Designing a Minibinder for a Bacterial Periplasmic Protein

This site on a bacterial periplasmic protein mixes flexible arginines and lysines with acidic groups, tryptophans and exposed backbone. Water already satisfies the polar groups, so a binder has to repay the cost of displacing it. All structures and outcomes here are computed rather than measured, so read every effect on binding as a prediction.

Target sequence: MPMRKRLLLPLCSLLAAPAFAAELQIGVEIPRLEVAEYHRPYVAIWLEKPDQQHVADLAVWYDLKMKDKEGEKWLKDLRQWWRRSGRGLELPVDGVSGATRAVGTHNLTFGGDSAQLKNLPAGEYSLVVEAAREVGGRELLRVPFAWPPRQAEQHQAQGKSELGTVTLQLKP

Starting binder: PDYEALAANDTPANRAELRRRLELAIRDLEEYRYDVYEKEAAAGAGDGDDDDDDEEFFEQAQEFHRKIHRLRRLLQ

Co-folded model of the target and the binder:
Amino acid sequence: MPMRKRLLLPLCSLLAAPAFAAELQIGVEIPRLEVAEYHRPYVAIWLEKPDQQHVADLAVWYDLKMKDKEGEKWLKDLRQWWRRSGRGLELPVDGVSGATRAVGTHNLTFGGDSAQLKNLPAGEYSLVVEAAREVGGRELLRVPFAWPPRQAEQHQAQGKSELGTVTLQLKP
Amino acid sequence: PDYEALAANDTPANRAELRRRLELAIRDLEEYRYDVYEKEAAAGAGDGDDDDDDEEFFEQAQEFHRKIHRLRRLLQ
């Protein structure tokens, strides 16, 4: 059995598996509001570095089905997202653009093999969720995390007005 | 005359004036938003963290919205 001593193969397997298998799960709560004129919020969800450099868009929820792209005029109210990404995009973007969401918690899942994450370097990041509501307010939440995860992790931020609870779950 | 006075004397002329003031208030909000966006575009990339400016923008926009809501209620 001496010709089967290839101890180097186990190390190579370890490097490939964790990044491909990793998963990022996001929960975004759109809270019920007691207001005179309610509109569903526009929401942007993206990743940034600790210095707030934009890295990847995960979702943008807006009125994408309105005639003549009229739904795009309110995207500028997503103030940080617009400055850092939105103004440079040709909308809609497949896999990112979607409709506004109703009151409740909405879940998104991104695997390490997804277009959004497959080229994301190992490092420190924040999940950013920004909401802006026509005839309403704006709120932005940040949830720091490290990618890829070495263990299962759960993080959250609590909104005060336009957002409820934002959760981030990492699975190695 | 203020909005309450116009509403309390419910005539076709006073309702037309309230509608005109509502349309003007909506246009004022849109003009304010446009001016903020134009100043931001002129400043260019690399303005850094603008959180204080964003908060002021939404506080001012909320004042416009309150005026618009007030006028809409008086026209109900």
């Amino acid at each position: 059995m001496p010709m089967r001593k290839r101890l180097l193969l186990p190390l190579c397997s370890l490097l490939a598996a964790p990044a491909f298998a990793a998963e990022l799960q996001i929960g975004v709560e759109i809270p019920r509001l007691e207001v005179a004129e309610y509109h569903r919020p526009y929401v942007a969800i993206w990743l940034e570095k600790p210095d707030q450099q934009h890295v990847a868009d995960l979702a943008v929820w807006y009125d994408l089905k309105m005639k003549d792209k009229e739904g795009e005029k309110w995207l500028k109210d997503l103030r940080q997202w617009w400055r850092r990404s939105g103004r440079g995009l040709e909308l809609p973007v497949d896999g990112v653009s979607g409709a506004t969401r109703a009151v409740g918690t909405h879940n998104l899942t991104f695997g390490g093999d997804s277009a959004q994450l497959k080229n994301l370097p190992a490092g420190e990041y924040s999940l950013v969720v920004e909401a802006a509501r026509e005839v309403g307010g704006r709120e932005l939440l940040r949830v720091p995390f490290a990618w890829p995860p070495r263990q299962a992790e759960q993080h959250q931020a609590q909104g005060k007005s336009e957002l409820g609870t934002v959760t981030l779950q990492l699975k190695p | 005359p203020d909005y309450e006075a116009l509403a309390a004397n419910d005539t076709p002329a006073n309702r037309a004036e309230l509608r005109r003031r509502l349309e003007l208030a909506i246009r004022d909000l849109e003009e304010y938003r446009y001016d903020v966006y134009e100043k931001e575009a002129a400043a260019g990339a690399g303005d850094g963290d603008d959180d204080d400016d964003d908060e002021e923008f939404f506080e001012q926009a909320q004042e416009f919205h309150r005026k618009i809501h007030r006028l809409r209620r008086l026209l109900q």

Each variant is made from the parent, the best design so far, and compared with it. Substituted residues always belong to the binder.

What does Y3F+A41E+G48V do? Tyr3 in helix 1 has no stable contact, Ala41 in helix 2 grazes target Arg87, and the loop backbone at Gly48 hydrogen-bonds to target Arg84.

Result: The modelled interaction gets stronger, and this variant becomes the parent. Glu41 hydrogen-bonds to target Trp82, and binder Asp49 gains a salt bridge to target Arg83. These may outweigh the lost backbone bond, but no substitution is tested alone.

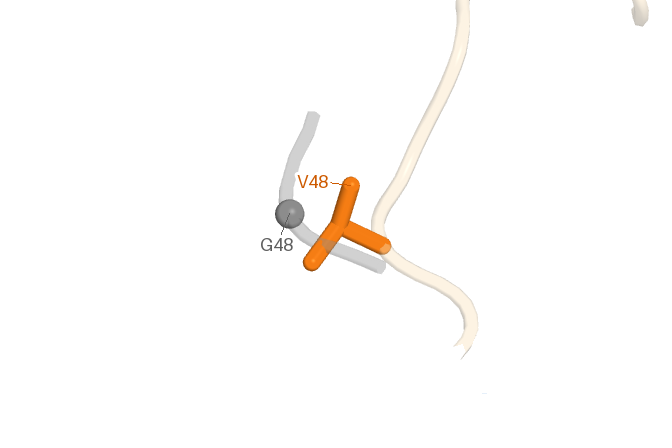
G48V, with the old residue gray and the new orange; target residues, blue in close-ups, are too distant to appear. Dashes in these pictures mark polar contacts in a single prediction; some don't hold up in repeat predictions, and the text doesn't count them.

How does Y37L+H69Y+R72M fare? Tyr37 rests on target Lys76 and hydrogen-bonds to target Asp77. In helix 3, His69 hydrogen-bonds to target Glu37, which Arg72 only brushes.

Result: It is predicted to destabilize the complex greatly, and no reliable placement emerges. Leucine cannot make tyrosine's hydrogen bond, which is one possible cause.

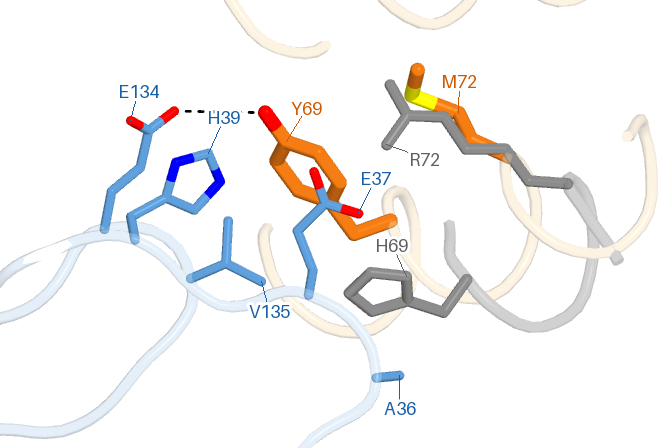
H69Y and R72M near target Glu37, His39 and Glu134.

What about D49K+F57N+Q62T? Asp49 pairs with target Arg83 and Arg84, Phe57 skims target Asp77, and Gln62 hydrogen-bonds to the backbone of target Gly136.

Result: The variant is far inferior by the score, with no dependable binding mode. Reversed charge, a lost ring and a shorter hydrogen-bonding side chain could each contribute.

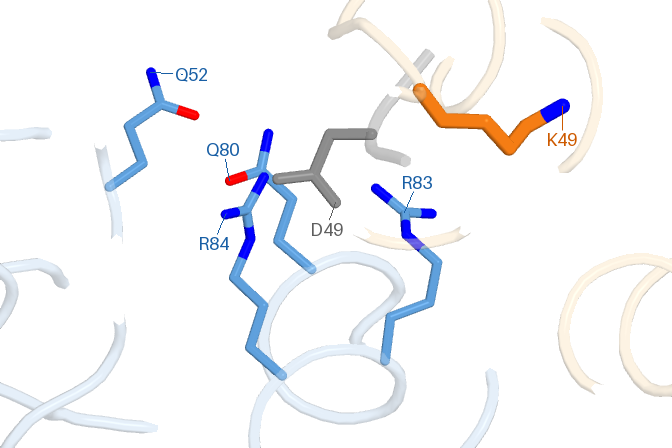
D49K beside target Gln80, Arg83 and Arg84.

What follows from D51E+E59A+A61S in helix 3? Asp51 hydrogen-bonds to target Gln80, while Glu59 and Ala61 have no consistent partner.

Result: It is predicted to stabilize the complex and is carried forward. The binder shifts, Glu51 loses contact, and Ser61 hydrogen-bonds to target Asp77. A small hydroxyl plausibly satisfies that carboxylate without crowding it.

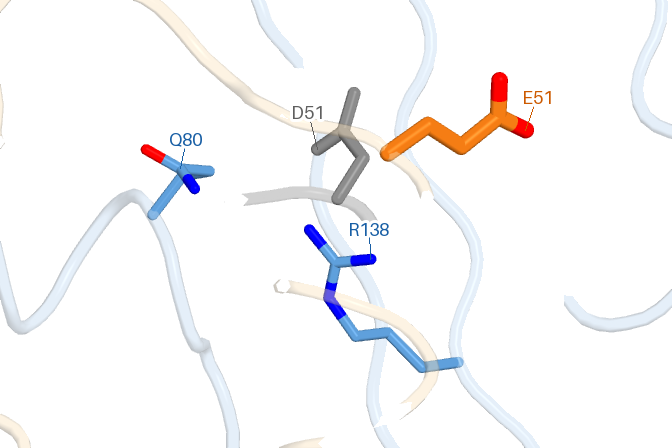
D51E with target Gln80 and Arg138.

How does R33V+F58L+Q62L compare? Arg33 pairs with target Asp77, Phe58 lies against target Asp77 and Gly136 through Arg138, and Gln62 bonds to the target backbone at Arg133, Val135 and Gly136.

Result: It is expected to hurt badly, and the binder's position becomes uncertain. Aliphatic side chains cannot replace those polar bonds, which may explain the loss.

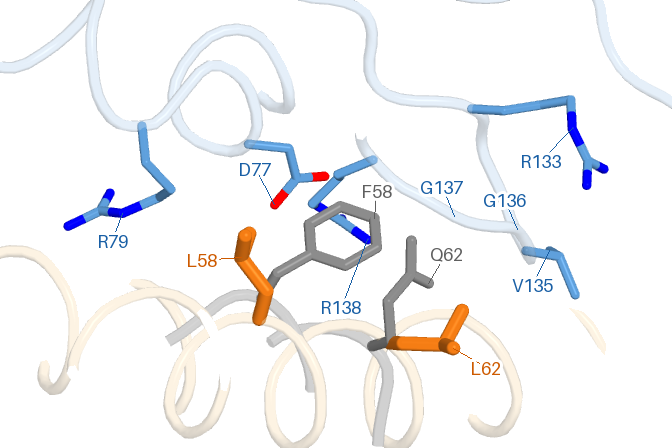
F58L and Q62L near target Asp77 and Val135 through Arg138.

What happens with R33Y+V48G+E51D? Arg33 also bonds to the backbone of target Lys73 and sits by the like-charged target Lys76. Val48's backbone bonds to target Arg83, and Glu51 has no lasting contact.

Result: The modelled interaction gets weaker. Tyr33 meets target Trp74, but binder Tyr37 leaves target Arg79 and Arg83. The new packing may not repay the lost contacts.

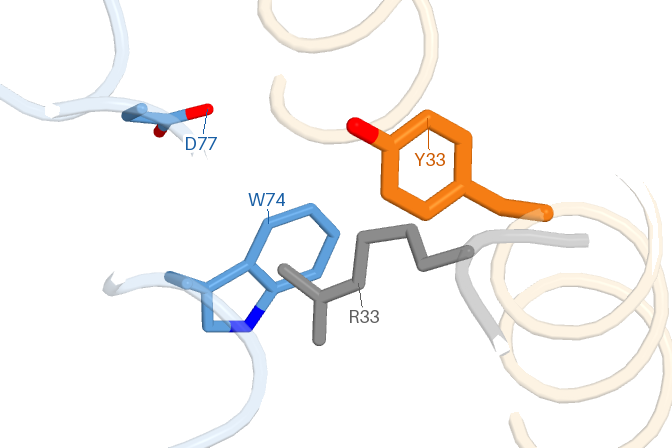
R33Y near target Trp74 and Asp77, with the parent overlaid on the new pose.

And L29A+R33M? Both lie in helix 2, where Leu29 has no regular target contact and Arg33 holds its salt bridge to target Asp77.

Result: The pair is inferior by the score. Met33 settles on target Trp74, while binder Tyr37 again leaves target Arg79 and Arg83. In this setting, the trade seems unfavorable.

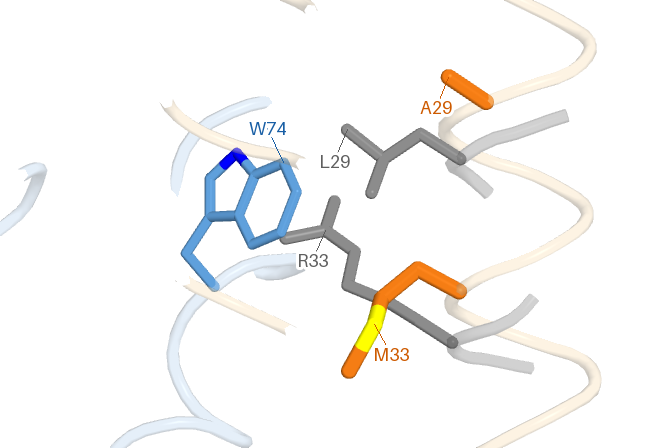
R33M and L29A near target Trp74, with the parent overlaid on the new pose.

What does L29A+E30V+R33M do? It repeats that pair and also replaces Glu30, which lightly contacts target Lys76.

Result: It is predicted to stabilize the complex and becomes the parent. The binder shifts, with Val30 against target Glu70, Met33 on target Trp74, and binder Tyr34 on target Lys73 and Lys76. Only E30V separates this from the previous variant, so it earns the credit in this background. Valine may let helix 2 seat better beside target Glu70.

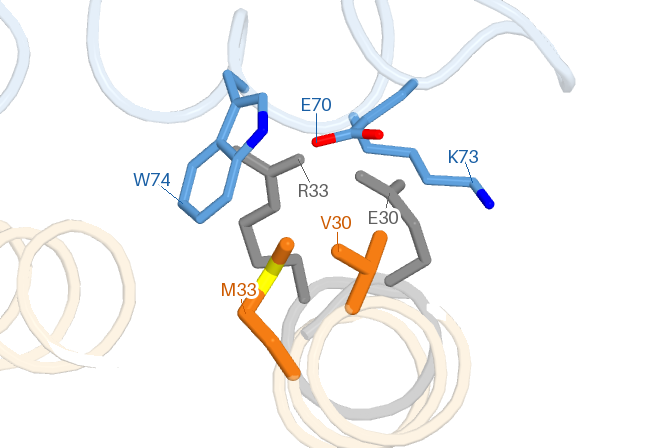
R33M and E30V near target Glu70, Lys73 and Trp74, with the parent overlaid on the new pose.

How does Y34Q+D54E fare? Tyr34 leans on target Lys73 and Lys76, and Asp54 pairs with target Arg79 and Arg83.

Result: It is expected to hurt. Gln34 hydrogen-bonds to both lysines and Glu54 keeps the arginine pairings, but binder Glu38 and Glu41 lose salt bridges to target Lys76. The cost may therefore be indirect.

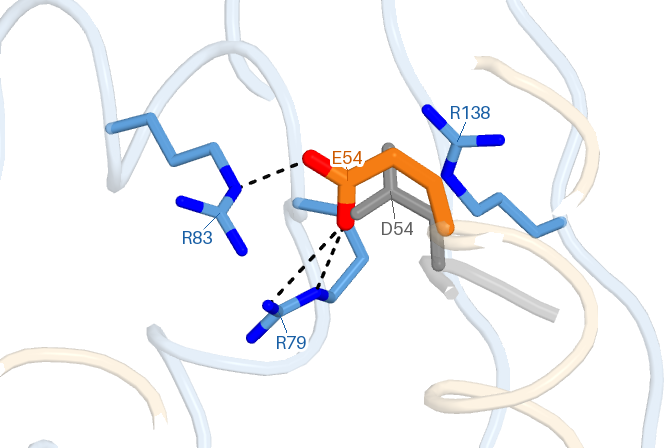
D54E with target Arg79, Arg83 and Arg138.

What about E41L+F57L+R66K? Glu41 bonds to target Lys76 and Trp82, Phe57 covers target Lys76 and Arg79, and Arg66 touches target Val135.

Result: The modelled interaction gets much weaker. Lys66 keeps its contact, but Leu41 merely rests on target Lys76 and Leu57 reaches only target Arg79. Lost polar bonds and reduced packing are plausible causes.

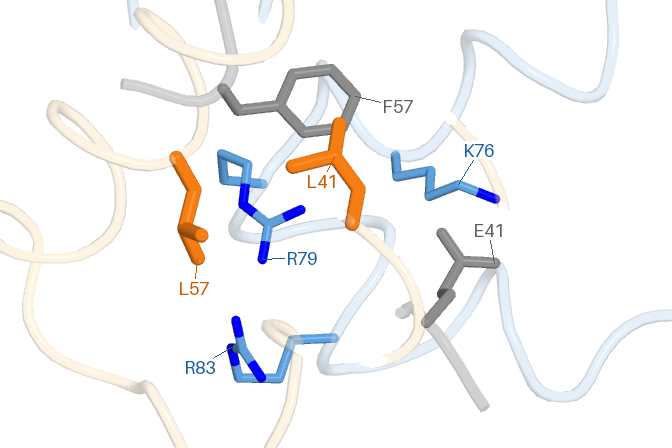
E41L and F57L near target Lys76, Arg79 and Arg83, with the parent overlaid on the new pose.

What comes of R19E+F58W? Arg19 has no steady partner, while Phe58 sits against target Asp77 and the target strand from Gly136 to Arg138.

Result: The variant is far superior by the score and becomes the parent. Trp58 reaches target Ala132, and binder Ile26 and Ala29 close onto target Trp74. The larger ring may fit more snugly, though Glu19 could also suit this basic site from a distance.

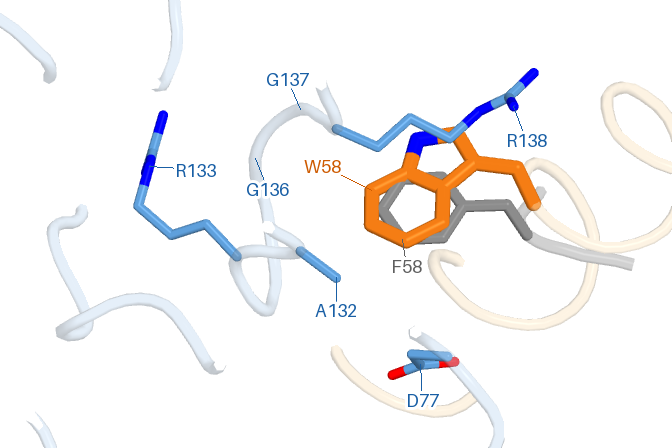
F58W among target Asp77, Ala132, Gly137 and Arg138.

How does Y34K+G46S+E55L compare? Tyr34 now only grazes target Lys76, Gly46's backbone bonds to target Arg87, and Glu55 brushes target Arg138.

Result: It is predicted to destabilize the complex markedly. Ser46 lacks the backbone bond, and binder Glu40 loses its pairing with target Arg83. A stiffer loop or a more positive binder could be responsible.

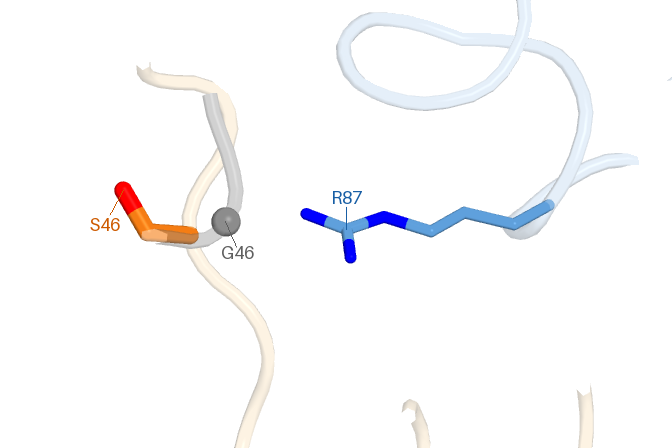
G46S beside target Arg87.

What does Y34T+W58F do? Tyr34 is at the fringe of target Lys76, and Trp58 contacts target Asp77, Ala132, Gly137 and Arg138.

Result: The modelled interaction is essentially unchanged, and the parent stays. Phe58 still lies along the target strand. Either ring seems acceptable, which cautions against crediting tryptophan alone for the earlier gain.

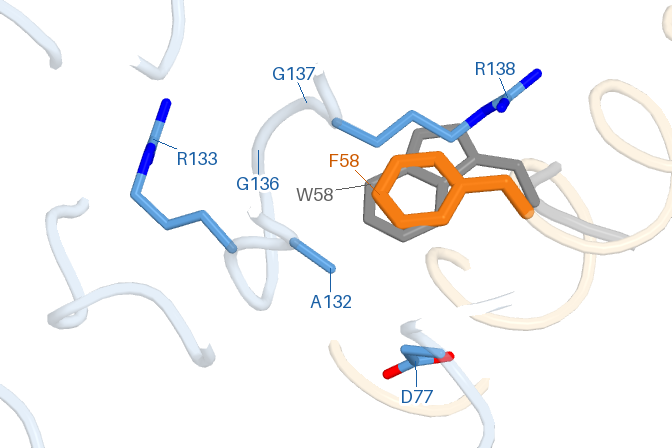
W58F near target Ala132, Gly136, Gly137 and Arg138.

What happens with E40R+Q62R+R73W? Glu40 pairs with target Arg79 and Arg83, Gln62 bonds to the target backbone at Val135 and Gly136, and Arg73 pairs with target Glu37.

Result: It is expected to hurt severely, leaving no trustworthy arrangement. Removing salt bridges and setting arginine against arginines probably contribute.

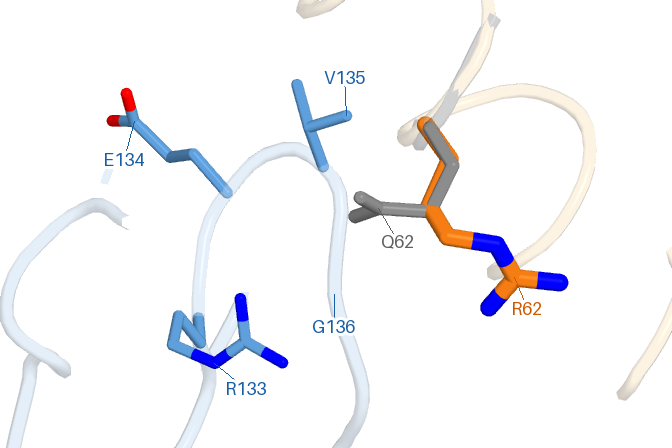
Q62R near target Arg133 through Gly136, with the variant overlaid on the parent's pose.

And V30E+M33D+F57Q? Val30 contacts target Lys73 and Trp74, Met33 spans target Trp74 and Lys76, and Phe57 covers target Lys76 and Arg79.

Result: The modelled interaction gets far weaker. Glu30 and Asp33 form salt bridges to target Lys73 and Lys76 respectively, but binder Ile26 and Ala29 come off target Trp74. Charge pairing apparently cannot replace the nonpolar packing.

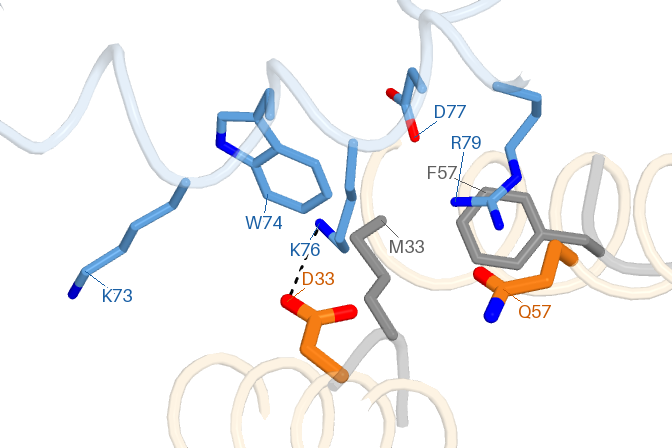
M33D and F57Q near target Trp74, Lys76 and Arg79.

How does V30D+G46E+D49R fare? Val30 lies on target Lys73 and Trp74, Gly46 bonds to target Arg87, and Asp49 pairs with target Arg83 and Arg84.

Result: It is about level by the score and is not kept. The loop loses those bonds, while Asp30 pairs with target Lys73 and Lys76. Gains and losses may cancel.

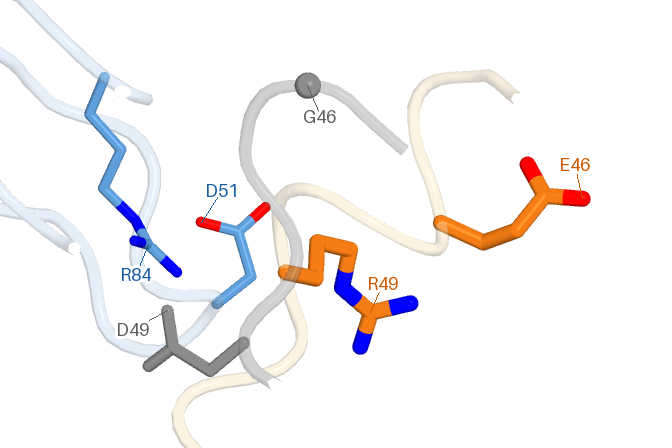
D49R and G46E near target Asp51 and Arg84, with the parent overlaid on the new pose.

What follows from V48E+D53L+H65V? Val48 skims target Arg83 and Asp53 skims target Arg79. His65 touches target Trp74 and Glu134 and hydrogen-bonds to target Asp77.

Result: It is predicted to destabilize the complex sharply, with no credible docking. His65 has the most contacts to lose, making it the likeliest cause, though it is not isolated.

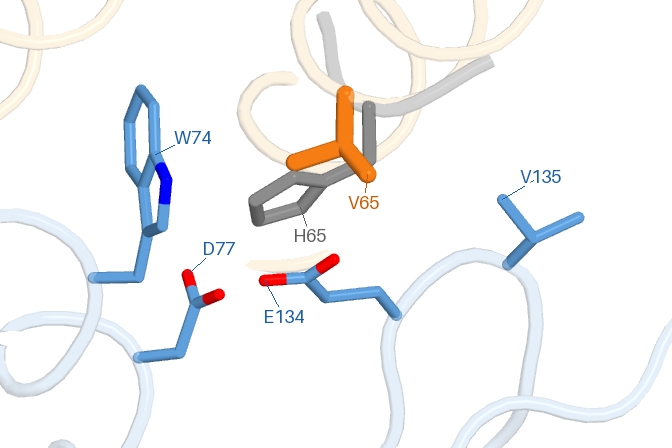
H65V near target Trp74, Asp77 and Glu134, with the variant overlaid on the parent's pose.

What does E23Q+D53A do? Glu23 has no persistent contact, and Asp53 just reaches target Arg79.

Result: It is expected to make little difference, so the parent stands. Ala53 remains marginal, and binder Glu40 loses its pairing with target Arg83. Both substituted positions appear peripheral.

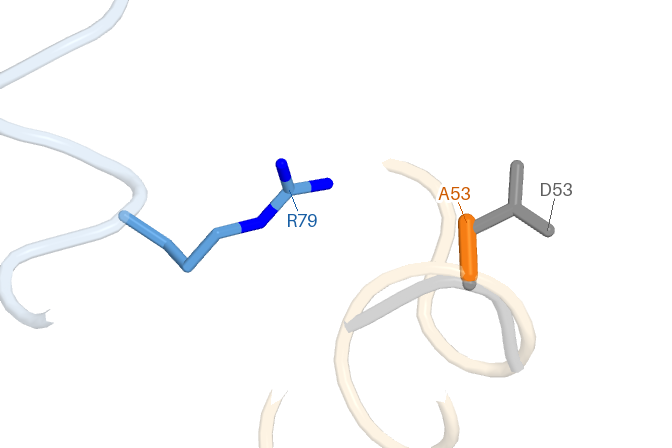
D53A beside target Arg79.

The best design is the R19E+F58W variant, far superior to the start by the score and with a confidently predicted interface. It also carries Y3F+A41E+G48V, D51E+E59A+A61S and L29A+E30V+R33M.

Final binder: PDFEALAANDTPANRAELERRLELAIRDAVEYMYDVYEKEEAAGAGDVDDEDDDEEFWAQSQEFHRKIHRLRRLLQ

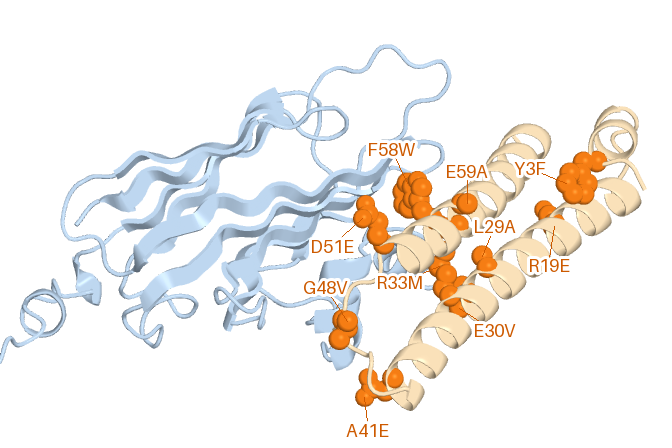
The final complex, with the target pale blue, the binder pale orange and side chains changed from the start as orange spheres.

The predictions favor a nonpolar patch around target Trp74, supplied by binder Ile26, Ala29, Val30, Met33 and Ile68, although position 30 accepts aspartate in one combination. They also favor aromatics: binder Tyr37 and Phe57 against target Lys76 and Arg79, and tryptophan or phenylalanine at 58 against target Gly137 and Arg138.

Around this packing, the favored binder offers Ser61 and His65 to target Asp77, Gln62 to the target backbone, and acids at 40, 41 and 54 to the target's arginines. Avoid removing the rings at binder positions 37, 57, 58 or 65, replacing Gln62, putting an acid at 33, or reversing the charge at 40. Each warning comes from combined substitutions, so the predicted cost of any one remains uncertain.